Mutating a nanobody against the CBM39 domain of a beta-1,3-glucan-binding protein

The chemical problem at this site was how to cover exposed hydrophobic side chains while also satisfying the charges and backbone groups mixed in among them. The target was the CBM39 domain of the beta-1,3-glucan-binding protein from Hyphantria cunea, where strands bearing leucine, valine, tyrosine and glutamate lay beside largely polar loops. All the structures and binding outcomes here were computed, and none was measured.

The target sequence: YQVPQVTVQALKPRGFKASIPDSPSVSLFVFQGNINRAISKSDIGTISGEILKAKDGRWTFEDPNVELKVGDVVNYYVVVVSNRGGYIKDNLSFTVSALED

The starting nanobody (VHH): QVQLQESGGGLVQAGGSLRLSCAASERLSSFLAMGWYRQAPGKEREFVATILRLGTTKYADSVKGRFTISRDNAKNTVYLQMNSLKPEDTAVYYCAALDLSSSSTEGYWGQGTQVTVSS

Residues are numbered sequentially along each chain, without an antibody numbering scheme. In the starting model, the binder's CDR2 lay across target L28, I44 and E50, its CDR3 reached target K41, S42, G86 and Y87, and its framework met the target's S82 to R84 stretch. Each design added one mutation to the best sequence so far, which I'll call the incumbent, and was compared with it.

The first design was L54I in CDR2, where the leucine had rested against target I44 and E50. Basically, L54I pushed predicted binding sharply upward, and it became the incumbent. The isoleucine kept the same two partners, while binder F47 gained contact with target S27 and V81, and binder R53 with target S42. Moving the branch closer to the backbone may have seated the whole binder better without giving up any hydrophobic character.

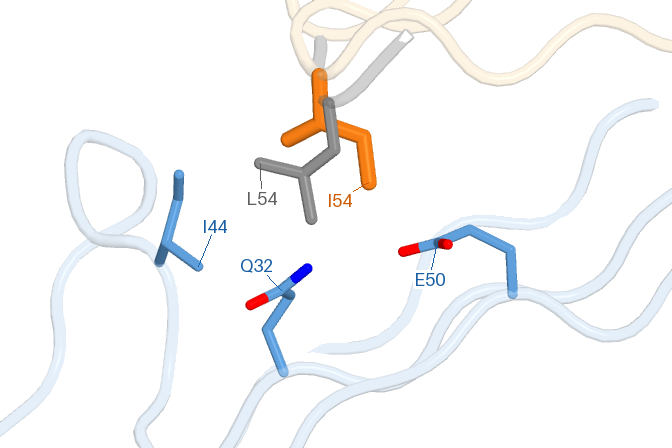
L54I beside target Q32, I44 and E50, with the old side chain in gray, the new one in orange and target residues in blue. Here and below, any dashes link polar atoms that lie close in one sampled model; the text goes by what most predictions agree on, which may be fewer bonds.

Next came K58F, also in CDR2, replacing a lysine that hydrogen-bonded to the backbone of target S27 and L52. The K58F variant was modelled as a far weaker binder than the incumbent. The ring lay against target L28, E50 and L52, but the lysine's bonds were gone, as was the one from binder R53 to the target K41 backbone. Phenylalanine has no side-chain donor, and its packing apparently could not make up for that.

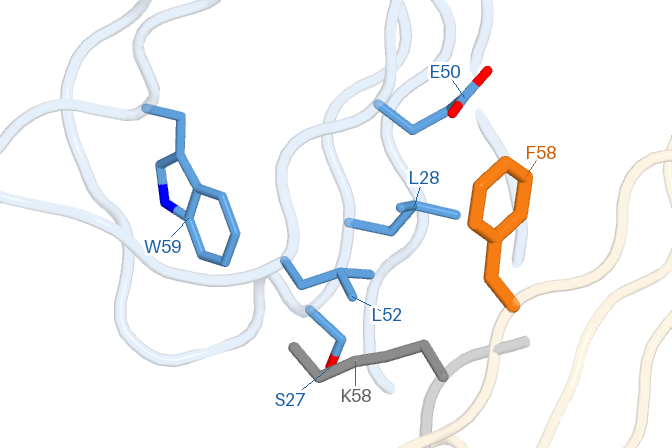
K58F with target S27, L28, E50, L52 and W59.

S101W changed a CDR3 serine that only grazed target K41. In the computational screen, S101W probably weakened binding, and it was set aside. The tryptophan made no more contact with target K41 than the serine had. A few contacts appeared elsewhere, including binder E106 against target Y87, so the interface offered no clear explanation for a loss.

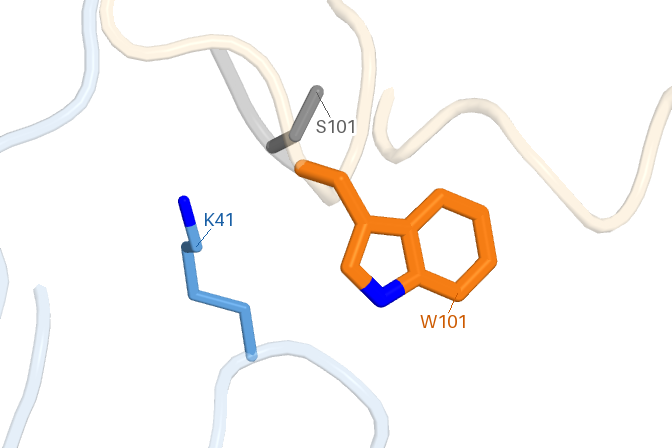
S101W with target K41.

T105F replaced a CDR3 threonine that leaned on target Y87. Basically, the mutation moved predicted binding nowhere, and the incumbent stayed. The phenylalanine leaned on the same tyrosine. Elsewhere, binder Y37 and R53 gained hydrogen bonds to the target backbone, while binder T56 lost its bond to target E50 and binder L98 came off target Y87. Those gains and losses may have roughly cancelled.

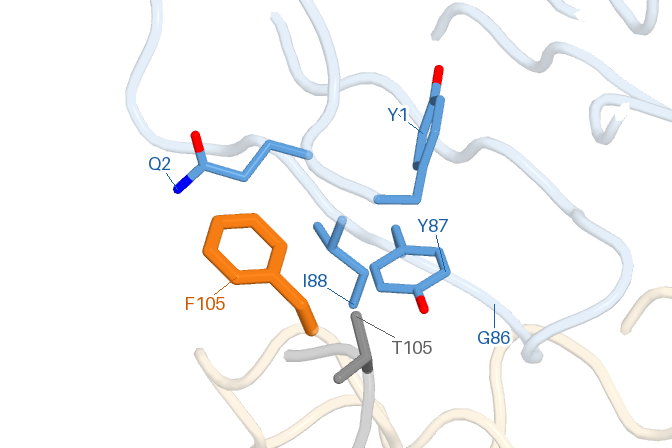
T105F among target Y1, Q2, G86, Y87 and I88.

K58Y put tyrosine in place of the CDR2 lysine that bonded to the backbone of target S27 and L52. This variant was predicted to be a much weaker binder than the incumbent. The ring covered target L28, E50 and L52, and the tyrosine hydrogen-bonded to that glutamate. As with phenylalanine, though, the lysine's backbone bonds disappeared, along with the bond from binder R53 to target K41. A hydrogen bond to a different partner seemed a poor substitute for what the flexible, charged lysine supplied.

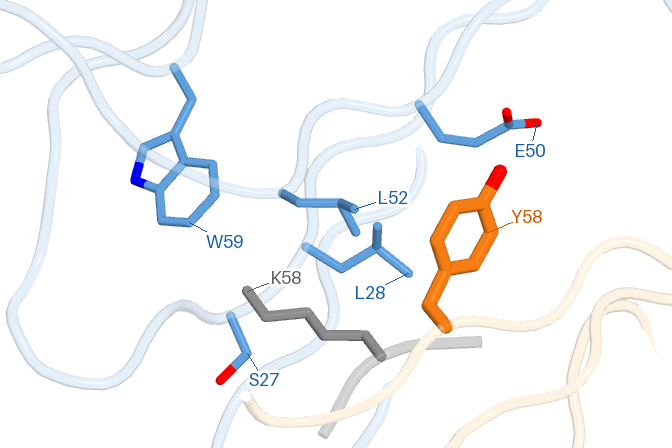
K58Y with target S27, L28, E50, L52 and W59.

S103W altered a CDR3 serine that just brushed target I88. In the screen, S103W was predicted to weaken binding severely. The tryptophan made only glancing contact with target K41, and the framework contacts were rearranged: binder E44 gained a salt bridge to target R84, but binder F47 left target S27 and V81, and binder Y37 left target G85. Accommodating the bulky ring may have disturbed packing well beyond its own loop.

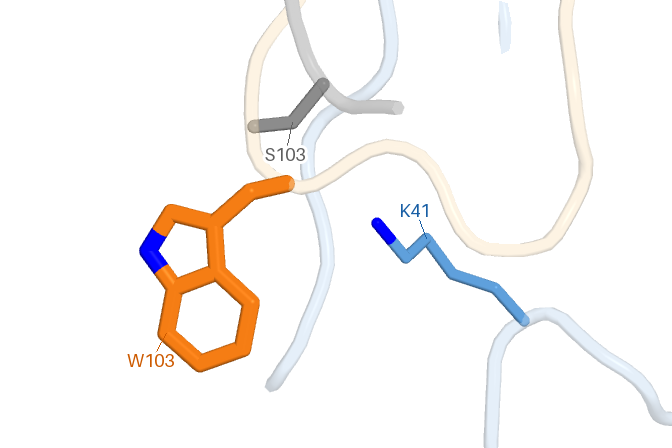
S103W near target K41, with the old binder superimposed on the new pose.

T56N replaced a CDR2 threonine that both hydrogen-bonded to target E50 and packed against it. Basically, T56N drove computed binding steeply downward. The asparagine scarcely reached target E50 and L52, the binder shifted on the target, and binder F47 and T50 both lost contact with target V81. Asparagine can donate hydrogen bonds too, so the likely issue was geometry, with threonine holding its hydroxyl and methyl groups where the glutamate could meet them.

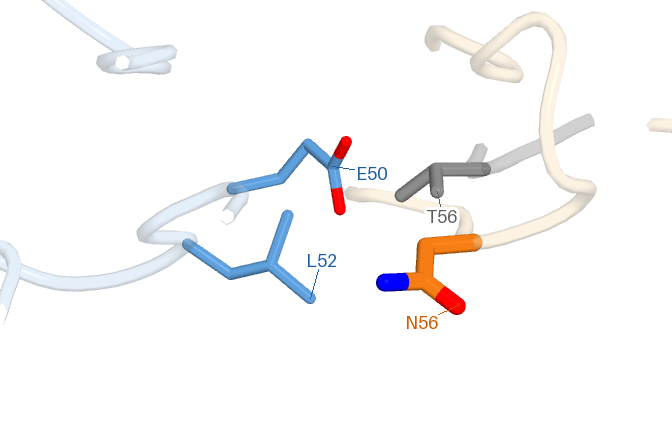
T56N with target E50 and L52.

S102E put an acid in place of a CDR3 serine that lightly touched target K41 and I88. The S102E variant came out as a weaker predicted binder than the incumbent. The new residue made a backbone hydrogen bond to target K41, but no salt bridge with it. Binder I54 lost its packing on target E50, and binder R45 ended up near the like charge of target R84. Those costs may have outweighed a new salt bridge between binder E106 and target R84.

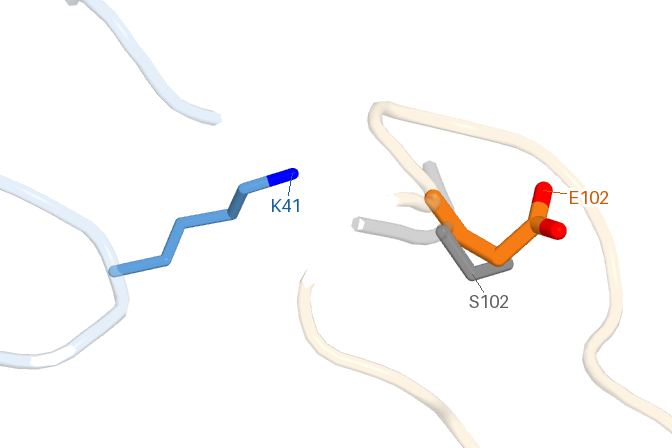
S102E with target K41.

R53L changed the CDR2 arginine that hydrogen-bonded to the backbone of target K41 and lay against target S42. In the computational screen, R53L was predicted to weaken binding greatly. The binder could no longer be placed reliably, so there were no new contacts to interpret. A reasonable inference was that this polar target loop needed arginine's reach and hydrogen-bond donors, which leucine lacks.

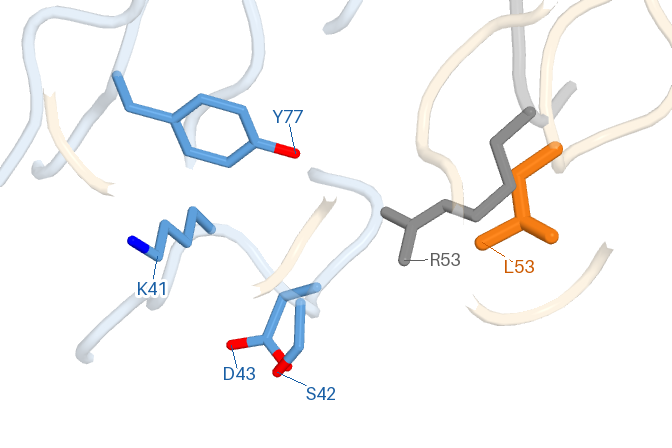
R53L with target K41, S42, D43 and Y77.

S104L replaced a CDR3 serine at the fringe of target G86 and Y87. Basically, predicted binding went neither up nor down, and the mutation was not kept. The leucine only skimmed target G86. Binder T105 gained a backbone-to-backbone hydrogen bond with that glycine, while binder L98 and L100 lost packing on target Y87 and K41, respectively. The added hydrophobic surface seemed to have little to bury itself against.

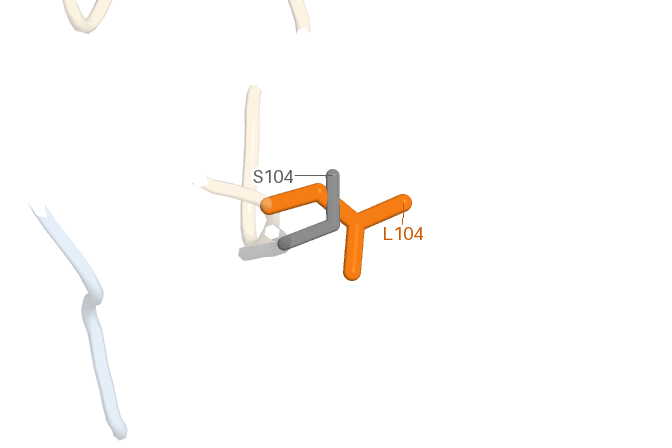
S104L, with no target residue close enough to be drawn.

K58L tried an aliphatic side chain at the lysine that bonded to the backbone of target S27 and L52. The K58L variant was computed to be a far weaker binder than the incumbent, and it gave no trustworthy pose. Leucine, phenylalanine and tyrosine differ in shape and polarity, but all lack lysine's ammonium group. That pointed to the charged tip and its backbone bonds as the important feature.

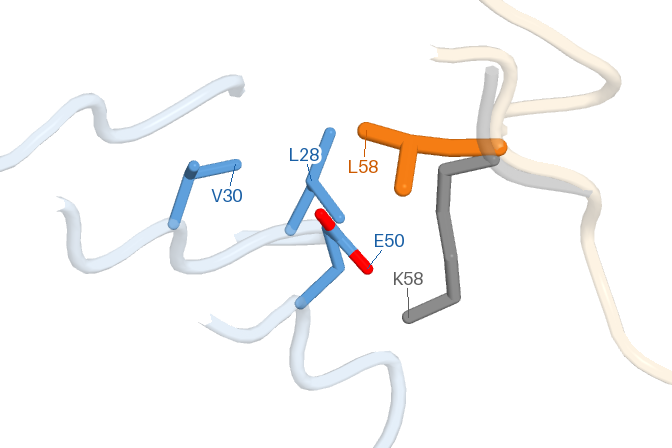
K58L with target L28, V30 and E50, with the old binder superimposed on the new pose.

R53I exchanged the arginine that engaged the target K41 backbone and S42 for a beta-branched residue. The screen predicted a large loss of binding. As with leucine, no dependable placement of the binder emerged. Both isomers fared badly, which suggested that the position of the branch mattered much less here than the loss of a long, positively charged donor.

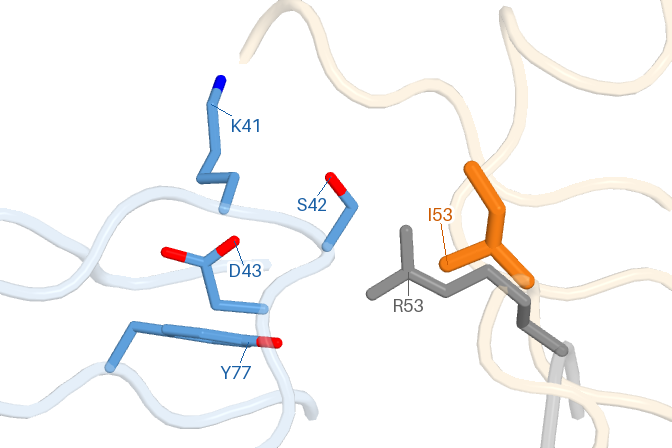
R53I with target K41, S42, D43 and Y77.

S103E returned to the CDR3 serine that sat just within reach of target I88. Basically, S103E left predicted binding where it was, so the incumbent stood. The glutamate found no consistent partner on the target, although binder F47 gained a backbone hydrogen bond to target N83 and binder E106 met target Y87. A flexible, soluble side chain could presumably stay out in the solvent, sparing the framework packing that was lost with tryptophan.

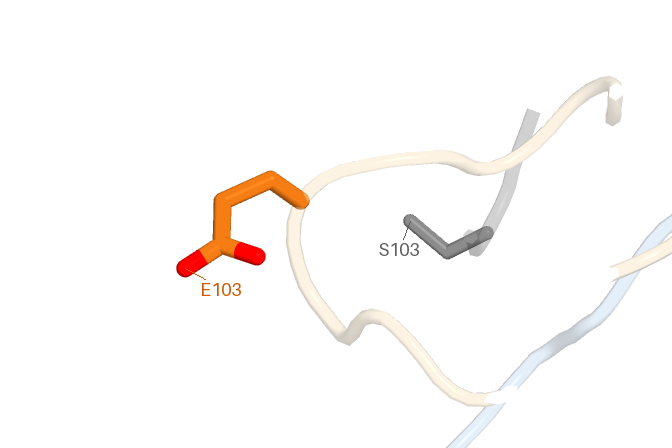
S103E, with the old binder superimposed on the new pose and no target residue near enough to show.

T105S removed a methyl group from the CDR3 threonine that rested on target Y87. The T105S variant was a stronger predicted binder than the incumbent and took its place, making L54I+T105S the basis for what followed. The serine still rested on target Y87, and the contacts did not explain the gain. Since phenylalanine had been neutral here, it was not simply a matter of smaller being better.

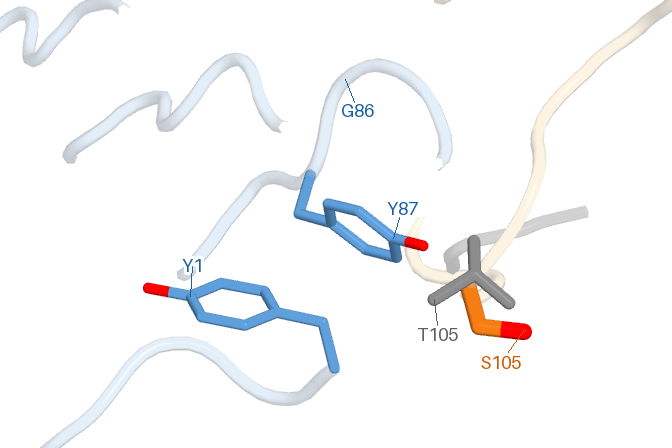
T105S with target Y1, G86 and Y87.

L100I changed a CDR3 leucine that packed against target K41 and made a backbone hydrogen bond to it. In the computational screen, L100I was predicted to strengthen binding, and L54I+L100I+T105S became the incumbent. The isoleucine preserved both interactions and also made contact with target S42. Its shape may have fitted this loop more closely, and beta branching may have helped hold the backbone in a bonding position.

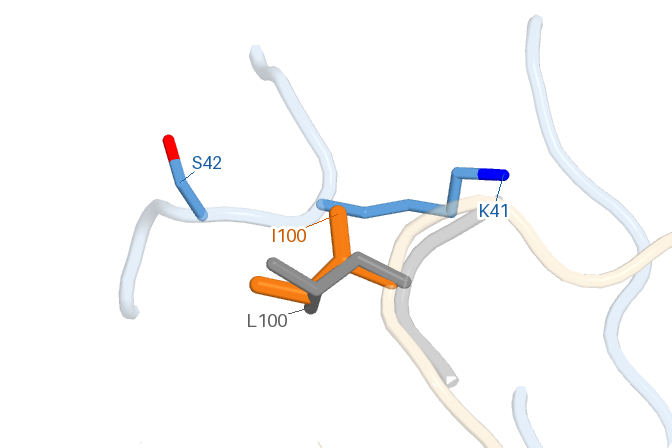
L100I with target K41 and S42.

L98Y replaced the CDR3 leucine that lay along target G86, Y87 and I88. Basically, L98Y sent predicted binding far downward, and the complex became too uncertain for its contacts to be read. My guess is that the longer, rigid ring and its hydroxyl did not fit where leucine had sat against the strand.

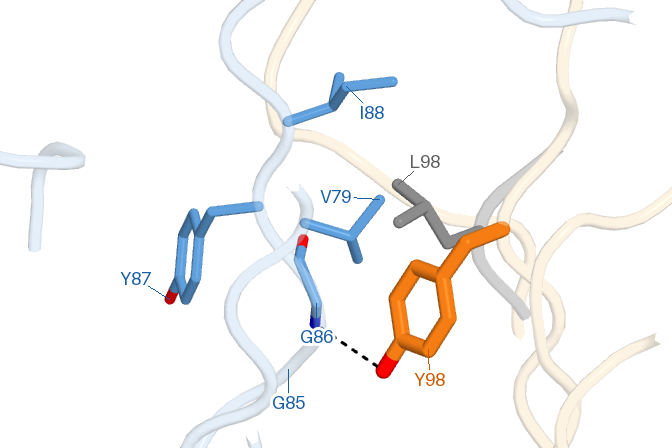
L98Y among target V79, G85, G86, Y87 and I88.

L98R put a charged side chain at the same leucine, again facing target G86, Y87 and I88. This variant was expected to be a much weaker binder than the incumbent, and it too lacked a reliable pose. Burying a charge against a largely nonpolar patch would probably be costly. Tyrosine and arginine are both larger and more polar than leucine, so size and polarity could not be separated as causes.

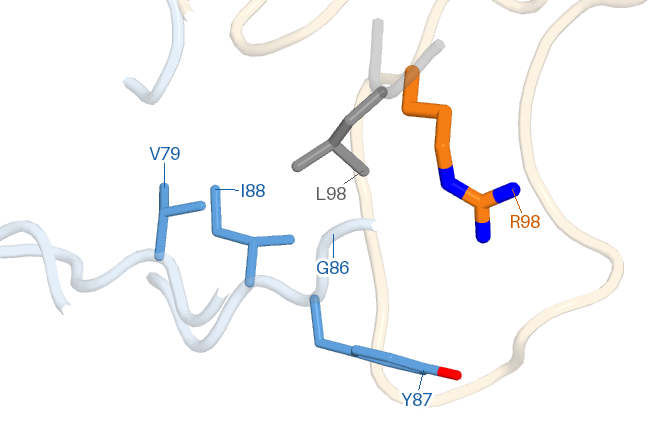
L98R among target V79, G86, Y87 and I88.

The best design overall was L54I+L100I+T105S, which had a confidently modelled interface and was predicted to bind far better than the starting nanobody.

Its sequence: QVQLQESGGGLVQAGGSLRLSCAASERLSSFLAMGWYRQAPGKEREFVATILRIGTTKYADSVKGRFTISRDNAKNTVYLQMNSLKPEDTAVYYCAALDISSSSSEGYWGQGTQVTVSS

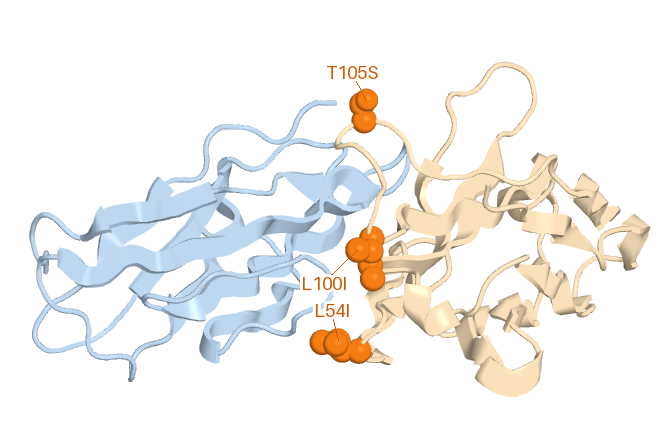
The final complex, with the target in pale blue, the binder in pale orange and the side chains of L54I+L100I+T105S as orange spheres.

For this target, the predictions favored a binder that kept specific polar groups in CDR2: R53 for the backbone of target K41, K58 for the backbone of target S27 and L52, and T56 for target E50. Long, basic donors appeared to suit binder positions 53 and 58, and a compact hydroxyl-bearing residue position 56. Every replacement tried at these positions carried a large predicted cost.

Around those groups, the models favored medium-sized aliphatic side chains: binder I54 against target I44 and E50, binder I100 against target K41 and S42, and binder L98 along target G86 to I88. Serine did best of the residues tried at binder position 105. Framework residues Y37, F47 and W109 added packing around the target's V81 to G85 stretch, though they were never mutated.

The predictions argued against trading the backbone hydrogen bonds for hydrophobic contact, and against putting a larger, more polar residue at binder position 98. Adding bulk or negative charge to the binder's serines at 101 to 104 was neutral at best. What they favored was keeping the polar anchors and making small changes of shape in side chains that already touched the target.